Minibinder design against a Cystobacterineae DUF6174 protein

The target is a DUF6174 domain-containing protein from Cystobacterineae, possibly one domain of a longer chain. Its site consists mostly of loops, with exposed phenylalanine, proline and methionine side chains bordered by charged residues.

Target sequence: MTRSGWSRRAVIRVLTGALIVGAVGCTDGEREQVDSERRAWETVRPSRYRFDYTATGFAPGGGPWRIEVNEQQVVSVTYVGQGAVPTPGFTEATAPTVDVLFERVARALDASSVEVTVRHDPQWHHPVEAHFDRGMEGDGFKAEGLTPVD

Starting binder, 74 residues: QFLPVPPPPDGVLAIIKKENGKFYLRIYIGDEIFDKELPLKSDEDVEIMKEFIREFYRDNGYNVPIEFVIQEVQ

In silico complex, binder last:
């Protein structure tokens, strides 16, 4: 394959986490895949959108939180999970945008001690689900139901 | 069993307990308690776990103070 490199493996990565790499570390190919997905997201990204965010890991009440983003800024955060609204919870100052989620995935891929599994939306290319395996413990997120807002 | 420590009013209290060679986490946040057995193998792993918990809360927008308490129970 070309310097875009492992692009066929990028398409396949959803399932295998595969050792298609052989000689060179999977993190180089995985990082290139994430960078490609981010470029695609930047091409199609709505100026205003909404998605449901769930944090997985150490926090009770990790979601779903409905986050609305306008021109790269969070403008609304609503708890849409069951039960009482968690406190403390997300605010407009603290809730992530999709661009922040891409930055988290990239940072994790750059860390030699973290194994990253990520799945991207086929239409919007944003990370829909990510898991960060840190050896002794793991965390992650889901970012589901992304839709443009008019 | 975790020894009582009152949670901070506006923050997160994370207790890491070592008991019989195993490690346990209890987090107090708001009115919620979260318990989890940690797959740590040694005392040295505790400092790594504290940094992981700090990163998790920072990345998920819990911009509140985090206090760590380490307990050993025989």
């Amino acid at each position: 394959m070309t310097r875009s490199g492992w692009s066929r493996r990028a398409v396949i990565r959803v399932l295998t986490g595969a050792l298609i790499v052989g000689a060179v570390g999977c993190t180089d190919g995985e990082r290139e895949q994430v960078d490609s997905e981010r470029r695609a997201w930047e091409t199609v990204r709505p100026s205003r959108y909404r998605f449901d965010y769930t944090a997985t890991g150490f926090a009770p009440g990790g979601g779903p939180w409905r986050i609305e983003v306008n021109e790269q800024q969070v403008v609304s955060v609503t708890y849409v999970g069951q039960g009482a609204v968690p406190t403390p919870g997300f605010t407009e100052a603290t809730a992530p945008t999709v661009d922040v989620l891409f930055e988290r995935v990239a940072r994790a891929l750059d860390a030699s001690s973290v194994e990253v599994t990520v799945r991207h939306d086929p239409q919007w290319h944003h990370p829909v689900e990510a898991h960060f395996d840190r050896g002794m413990e793991g965390d992650g997120f889901k970012a589901e139901g992304l839709t443009p807002v008019d | 069993q975790f020894l009582p420590v009152p949670p901070p009013p506006d923050g997160v209290l994370a207790i890491i307990k070592k008991e019989n060679g195993k490690f346990y986490l209890r987090i107090y946040i708001g009115d919620e308690i979260f318990d989890k057995e940690l797959p740590l193998k040694s005392d040295e792993d505790v400092e790594i776990m504290k940094e992981f918990i700090r990163e998790f809360y920072r990345d998920n927008g819990y911009n509140v103070p985090i206090e760590f308490v380490i307990q050993e129970v025989q």

All structures and binding changes here are computed predictions, not experimental observations. Each variant is built on the best design so far and compared with it, and every replacement is in the binder.

1. Leucine 25 to asparagine and aspartate 31 to asparagine. Leu25, on a strand, rests against target Phe58, while the loop residue Asp31 grazes target Thr87. Together they weaken predicted affinity, and the starting design stays. No reliable pose emerges, though a polar amide is probably a poor partner for the Phe58 ring.

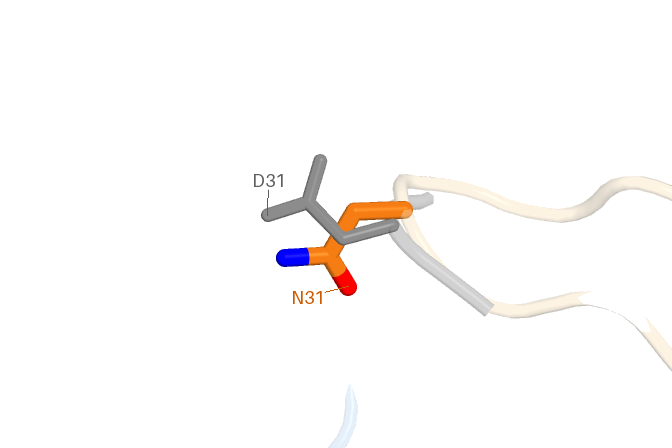
Aspartate 31 to asparagine overlaid on the earlier pose, old side chain gray and new orange, with no target residues (otherwise blue) near enough to draw. These views use one predicted model apiece and draw its polar contacts as dashes; only those that persist from model to model count as bonds in the text.

2. Glutamate 44 to valine. This loop residue makes no consistent contact with the target. The model expects essentially unaltered binding, so the replacement is not kept. Val44 also stays clear of the target, which likely explains the indifference.

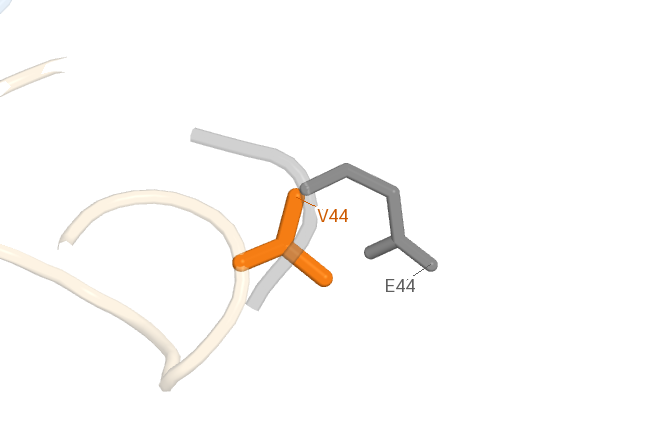
Glutamate 44 to valine, with no target residues near enough to draw.

3. Leucine 38 to valine and phenylalanine 56 to valine. Leu38, on a strand, brushes target Phe58, and the helix residue Phe56 lies against target Phe58, Ala59 and Asp139. The modelled interface is plausibly more stable, and both replacements carry forward. Val38 still only brushes Phe58, while Val56 meets target Ala59, Arg134 and Asp139. Binder Tyr57 and Tyr62 now reach target Pro60, suggesting that reduced bulk lets the helix settle differently.

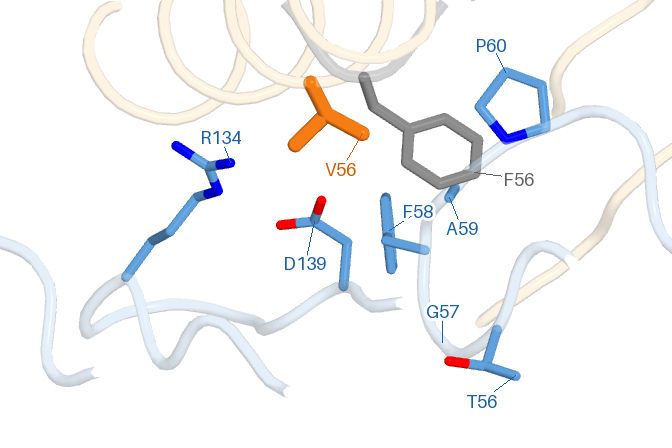
Phenylalanine 56 to valine, with target Phe58, Ala59, Pro60, Arg134 and Asp139.

4. Phenylalanine 52 to serine and aspartate 59 to tyrosine, both in the helix. Phe52 covers target Phe58, Arg134 and Glu137. Asp59 forms salt bridges with target Arg107 and Arg134, and its backbone hydrogen-bonds to target Arg104. Predicted affinity is reduced, and the pair is dropped. The binder's placement becomes uncertain. Losing either the broad aromatic surface or the charge facing the arginines could be responsible.

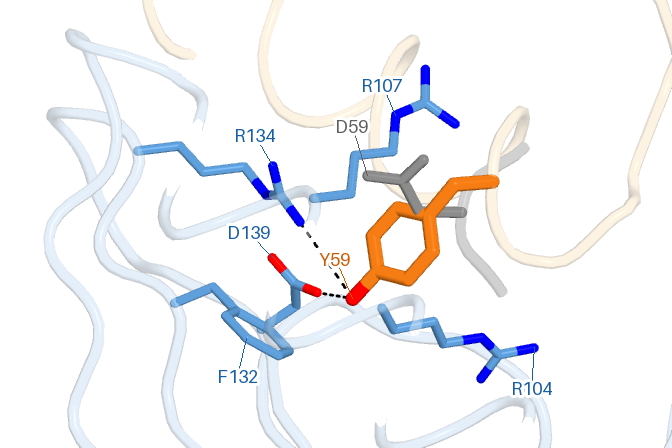
Aspartate 59 to tyrosine, with target Arg104, Arg107 and Arg134.

5. Aspartate 31 to threonine and asparagine 60 to aspartate. Asp31 touches target Thr87 and hydrogen-bonds to it through the backbone, while Asn60 sits against target Pro60. The pair greatly destabilizes the modelled complex and is discarded. There is no dependable pose to inspect, but Asp60 may be repelled by nearby target Asp139, or branched Thr31 may distort its loop.

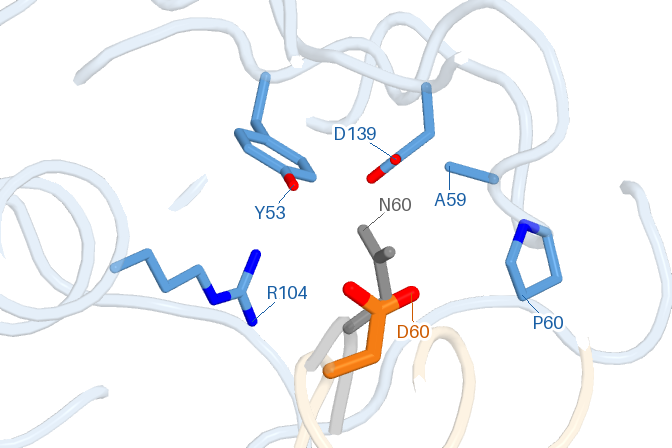
Asparagine 60 to aspartate overlaid on the earlier pose, with target Tyr53, Pro60, Arg104 and Asp139.

6. Glycine 61 to phenylalanine. Gly61, just past the helix, lightly touches target Thr94 and Arg104. The prediction is reduced binding, so glycine stays. The model cannot dock this variant convincingly. Glycine often allows a tight turn at a helix end, and a large ring may strain that turn or crowd the target.

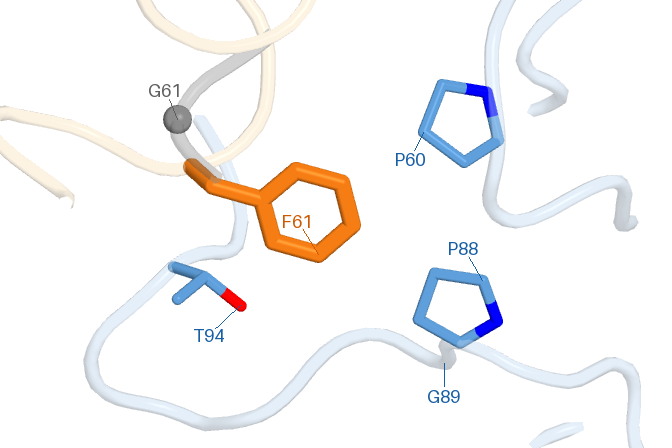
Glycine 61 to phenylalanine, with target Pro60, Pro88, Gly89 and Thr94.

7. Tyrosine 57 to threonine and tyrosine 62 to leucine. Both rings lie on target Pro60. Tyr62 also contacts target Pro88 and Phe90 and hydrogen-bonds to the backbone of Pro88 and Gly89. Predicted affinity weakens sharply, and neither replacement is kept. The pose is unresolved, but aromatic rings stack well on proline, so removing both probably leaves this patch poorly covered.

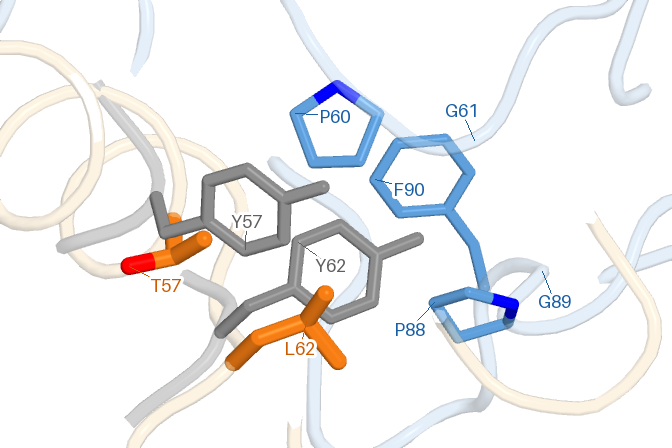
Tyrosine 57 to threonine and tyrosine 62 to leucine overlaid on the earlier pose, with target Pro60, Pro88, Gly89 and Phe90.

8. Isoleucine 48 to valine and valine 56 to alanine. In the helix, Ile48 leans on target Met136, and Val56 on target Ala59, Arg134 and Asp139. The model expects diminished binding, and the best design so far stands. No trustworthy arrangement is found. Both replacements remove nonpolar bulk, and either could leave a gap beneath the helix.

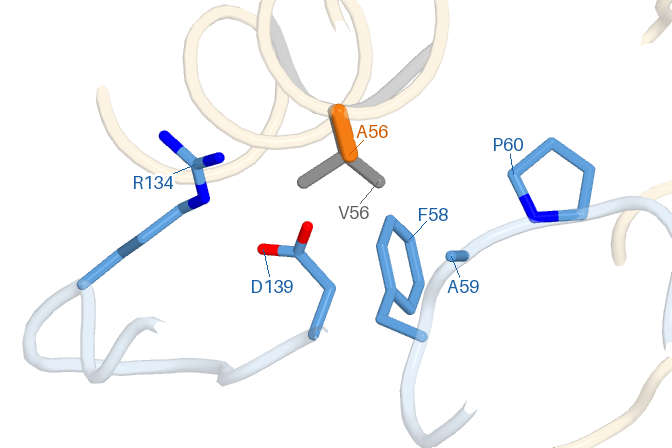
Valine 56 to alanine, with target Phe58, Ala59, Arg134 and Asp139.

9. Isoleucine 29 to valine and aspartate 31 to asparagine. The strand residue Ile29 contacts target Pro88, and Asp31 holds target Thr87 as before. The computed interface is plausibly more stable, and both are adopted. Val29 makes only glancing contacts, while Asn31 nestles against target Pro86 and Thr87 and hydrogen-bonds to the backbone of Val85 and Thr87. An amide can donate hydrogen bonds to backbone carbonyls, which aspartate cannot. This hints that Asn25 caused the loss in variant 1, although Asn31 is never tested alone.

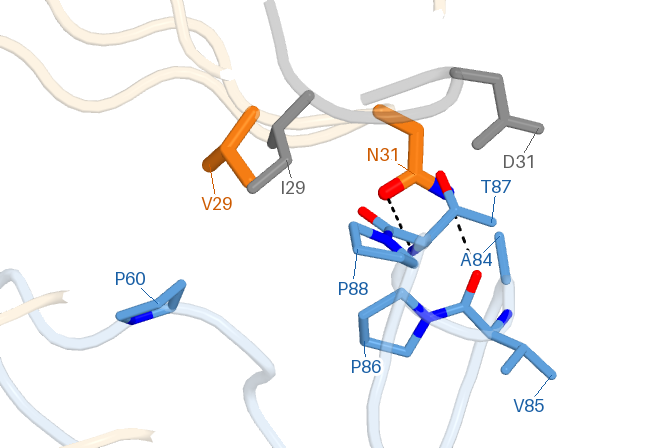
Isoleucine 29 to valine and aspartate 31 to asparagine, with target Pro60, Val85, Pro86, Thr87 and Pro88.

10. Phenylalanine 34 to tryptophan. This strand residue presses against target Phe58. Predicted affinity is lower, so phenylalanine stays. Trp34 still meets Phe58, but binder Asn31 loses part of its hold on target Pro86 and Thr87. The larger ring may push the neighboring loop out of position.

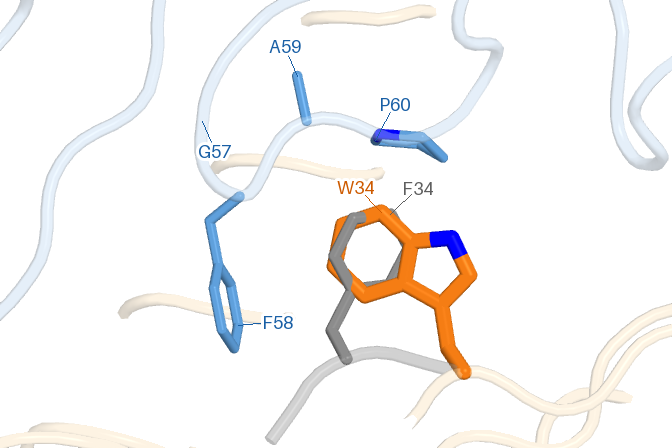
Phenylalanine 34 to tryptophan, with target Phe58, Ala59 and Pro60.

11. Leucine 25 to phenylalanine and glutamate 32 to aspartate. Leu25 contacts target Phe58, while Glu32 touches target Pro86 and hydrogen-bonds to the backbone of target Gly61. The pair strongly destabilizes the predicted complex and is set aside. Phe25 only skims Phe58, Asp32 only skims target Thr87, and binder Asn31 loses much of its grip. Aspartate may be too short to reach Gly61, and the ring at 25 may fit poorly.

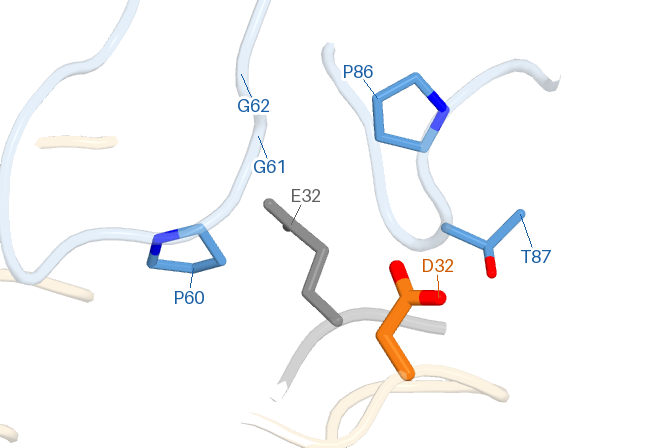
Glutamate 32 to aspartate, with target Pro60, Gly61, Pro86 and Thr87.

12. Tyrosine 62 to leucine, alone. Tyr62 spans target Pro60, Pro88, Gly89 and Phe90, hydrogen-bonding to the Gly89 backbone. The model calls this a reduction in binding, and tyrosine remains. Leu62 keeps only Pro60, and binder Glu32 loses its bond to target Gly61. Leucine lacks both the ring's reach and its hydroxyl, which likely accounts for the loss.

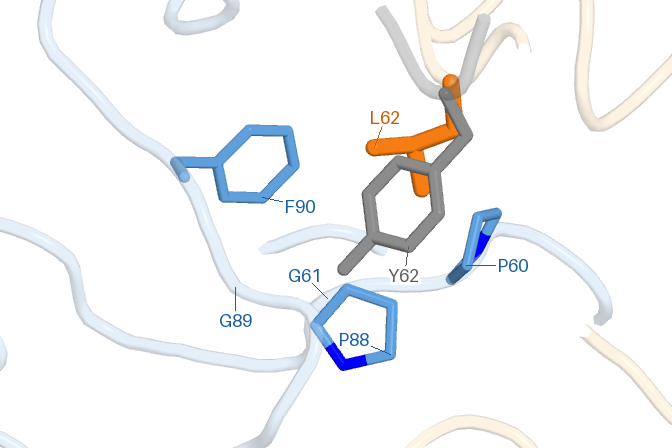
Tyrosine 62 to leucine, with target Pro60, Pro88, Gly89 and Phe90.

13. Isoleucine 48 to glutamate and tyrosine 62 to leucine. Ile48 rests on target Met136, and Tyr62 bridges the proline patch. Predicted affinity weakens, and both are dropped. Glu48 still touches Met136, while Leu62 again reaches only target Pro60. Since Leu62 is unfavorable by itself, this says little about Glu48.

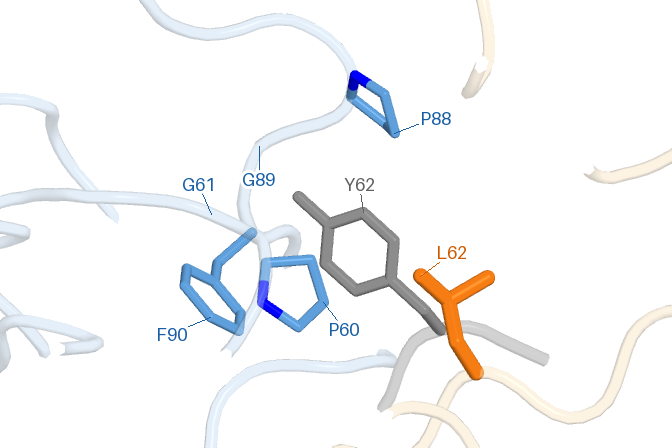
Tyrosine 62 to leucine, with target Pro60, Gly61, Pro88 and Phe90.

14. Lysine 36 to threonine. Lys36, on a strand, now lies against target Phe58. The model expects improved binding, and Thr36 carries forward. It touches and hydrogen-bonds to target Glu137, while binder Phe34 regains contact with target Pro60. Threonine suits strands, and its short side chain probably offers a polar partner without lysine's flexibility.

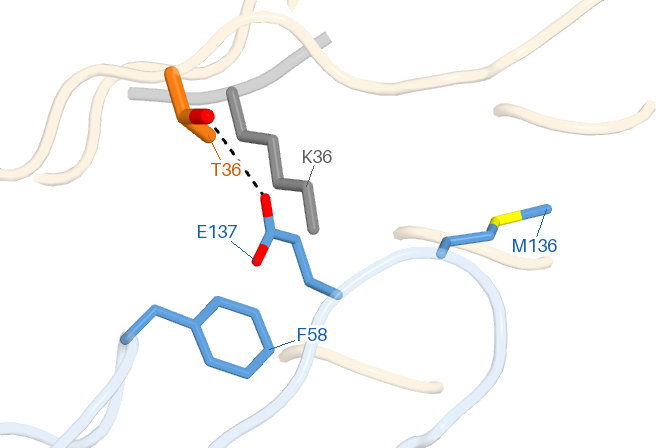
Lysine 36 to threonine, with target Phe58, Met136 and Glu137.

15. Glutamate 44 to valine and aspartate 59 to glutamate. Glu44 has no lasting target contact, while Asp59 pairs with target Arg107 and Arg134 and bonds through its backbone to target Arg104. The predicted interface is plausibly more stable, and both are kept. Val44 remains out of contact. Glu59 gives up Arg134 but retains the other links and lies along Arg107, and binder Asn60 gains a hydrogen bond to target Asp139. Because Val44 alone was neutral earlier, the longer acid is the likelier cause.

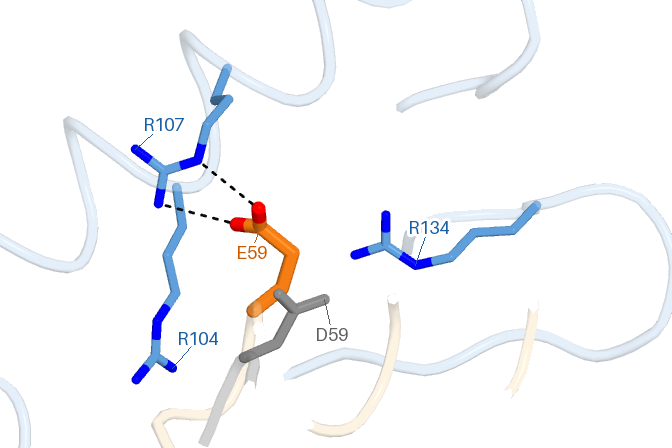
Aspartate 59 to glutamate, with target Arg104, Arg107 and Arg134.

16. Asparagine 31 to phenylalanine and tyrosine 57 to tryptophan. Asn31 contacts the target loop from Val85 to Thr87 with a network of hydrogen bonds, and Tyr57 lies on target Pro60. Predicted affinity is greatly reduced, and neither is retained. The model settles on no clear pose. Phenylalanine cannot reproduce the amide's bonds, and tryptophan may be too bulky beside Pro60.

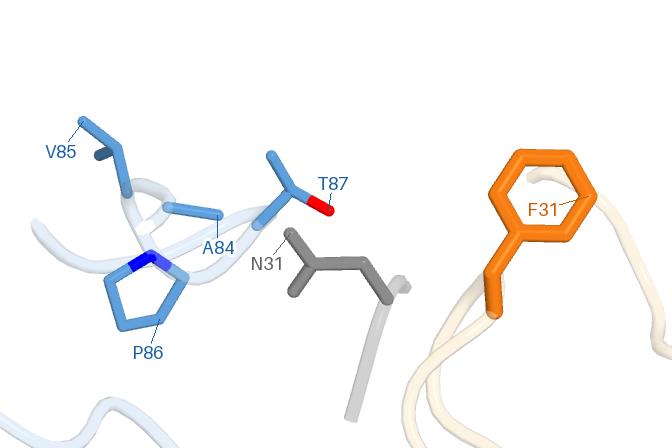
Asparagine 31 to phenylalanine overlaid on the earlier pose, with target Ala84, Val85, Pro86 and Thr87.

The best design overall is variant 15, which carries Val29, Asn31, Thr36, Val38, Val44, Val56 and Glu59. Its interface is confidently modelled, and it is predicted to bind far better than the start.

Final sequence: QFLPVPPPPDGVLAIIKKENGKFYLRIYVGNEIFDTEVPLKSDVDVEIMKEFIREVYRENGYNVPIEFVIQEVQ

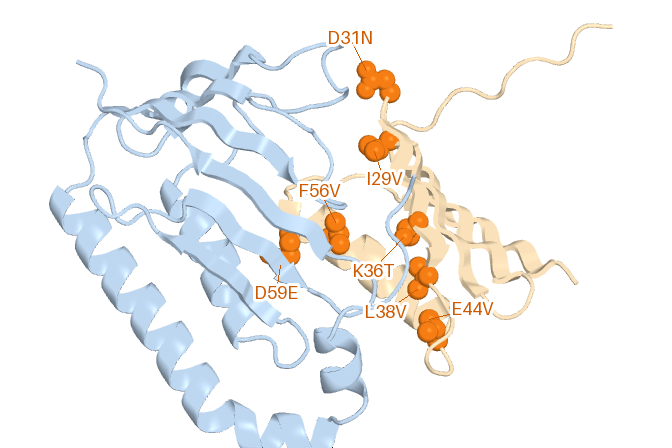
The final complex, target pale blue and binder pale orange, with side chains that differ from the start as orange spheres.

The predictions favor a hydrophobic cradle for target Phe58, made of binder Leu25, Ile27, Phe34 and Phe52, with Val38 and Met49 covering target Met136 and a medium-sized valine at 56. They favor tyrosines at 57 and 62 over the target's prolines, with Tyr62 also bonding to the backbone. Around the rim, they favor Asn31 and Glu32 against target loop backbones, Thr36 beside target Glu137, neutral Asn60 beside target Asp139, and Glu55 and Glu59 facing target Arg134 and Arg107.

On single replacements, the predictions disfavor tryptophan at 34, phenylalanine at 61 and leucine at 62. Less certainly, since the evidence comes from pairs, they argue against replacing Leu25 or Tyr57, shortening Glu32, shrinking Phe52 or Val56, removing the amide at 31 or the charge at 59, and placing an acid at 60.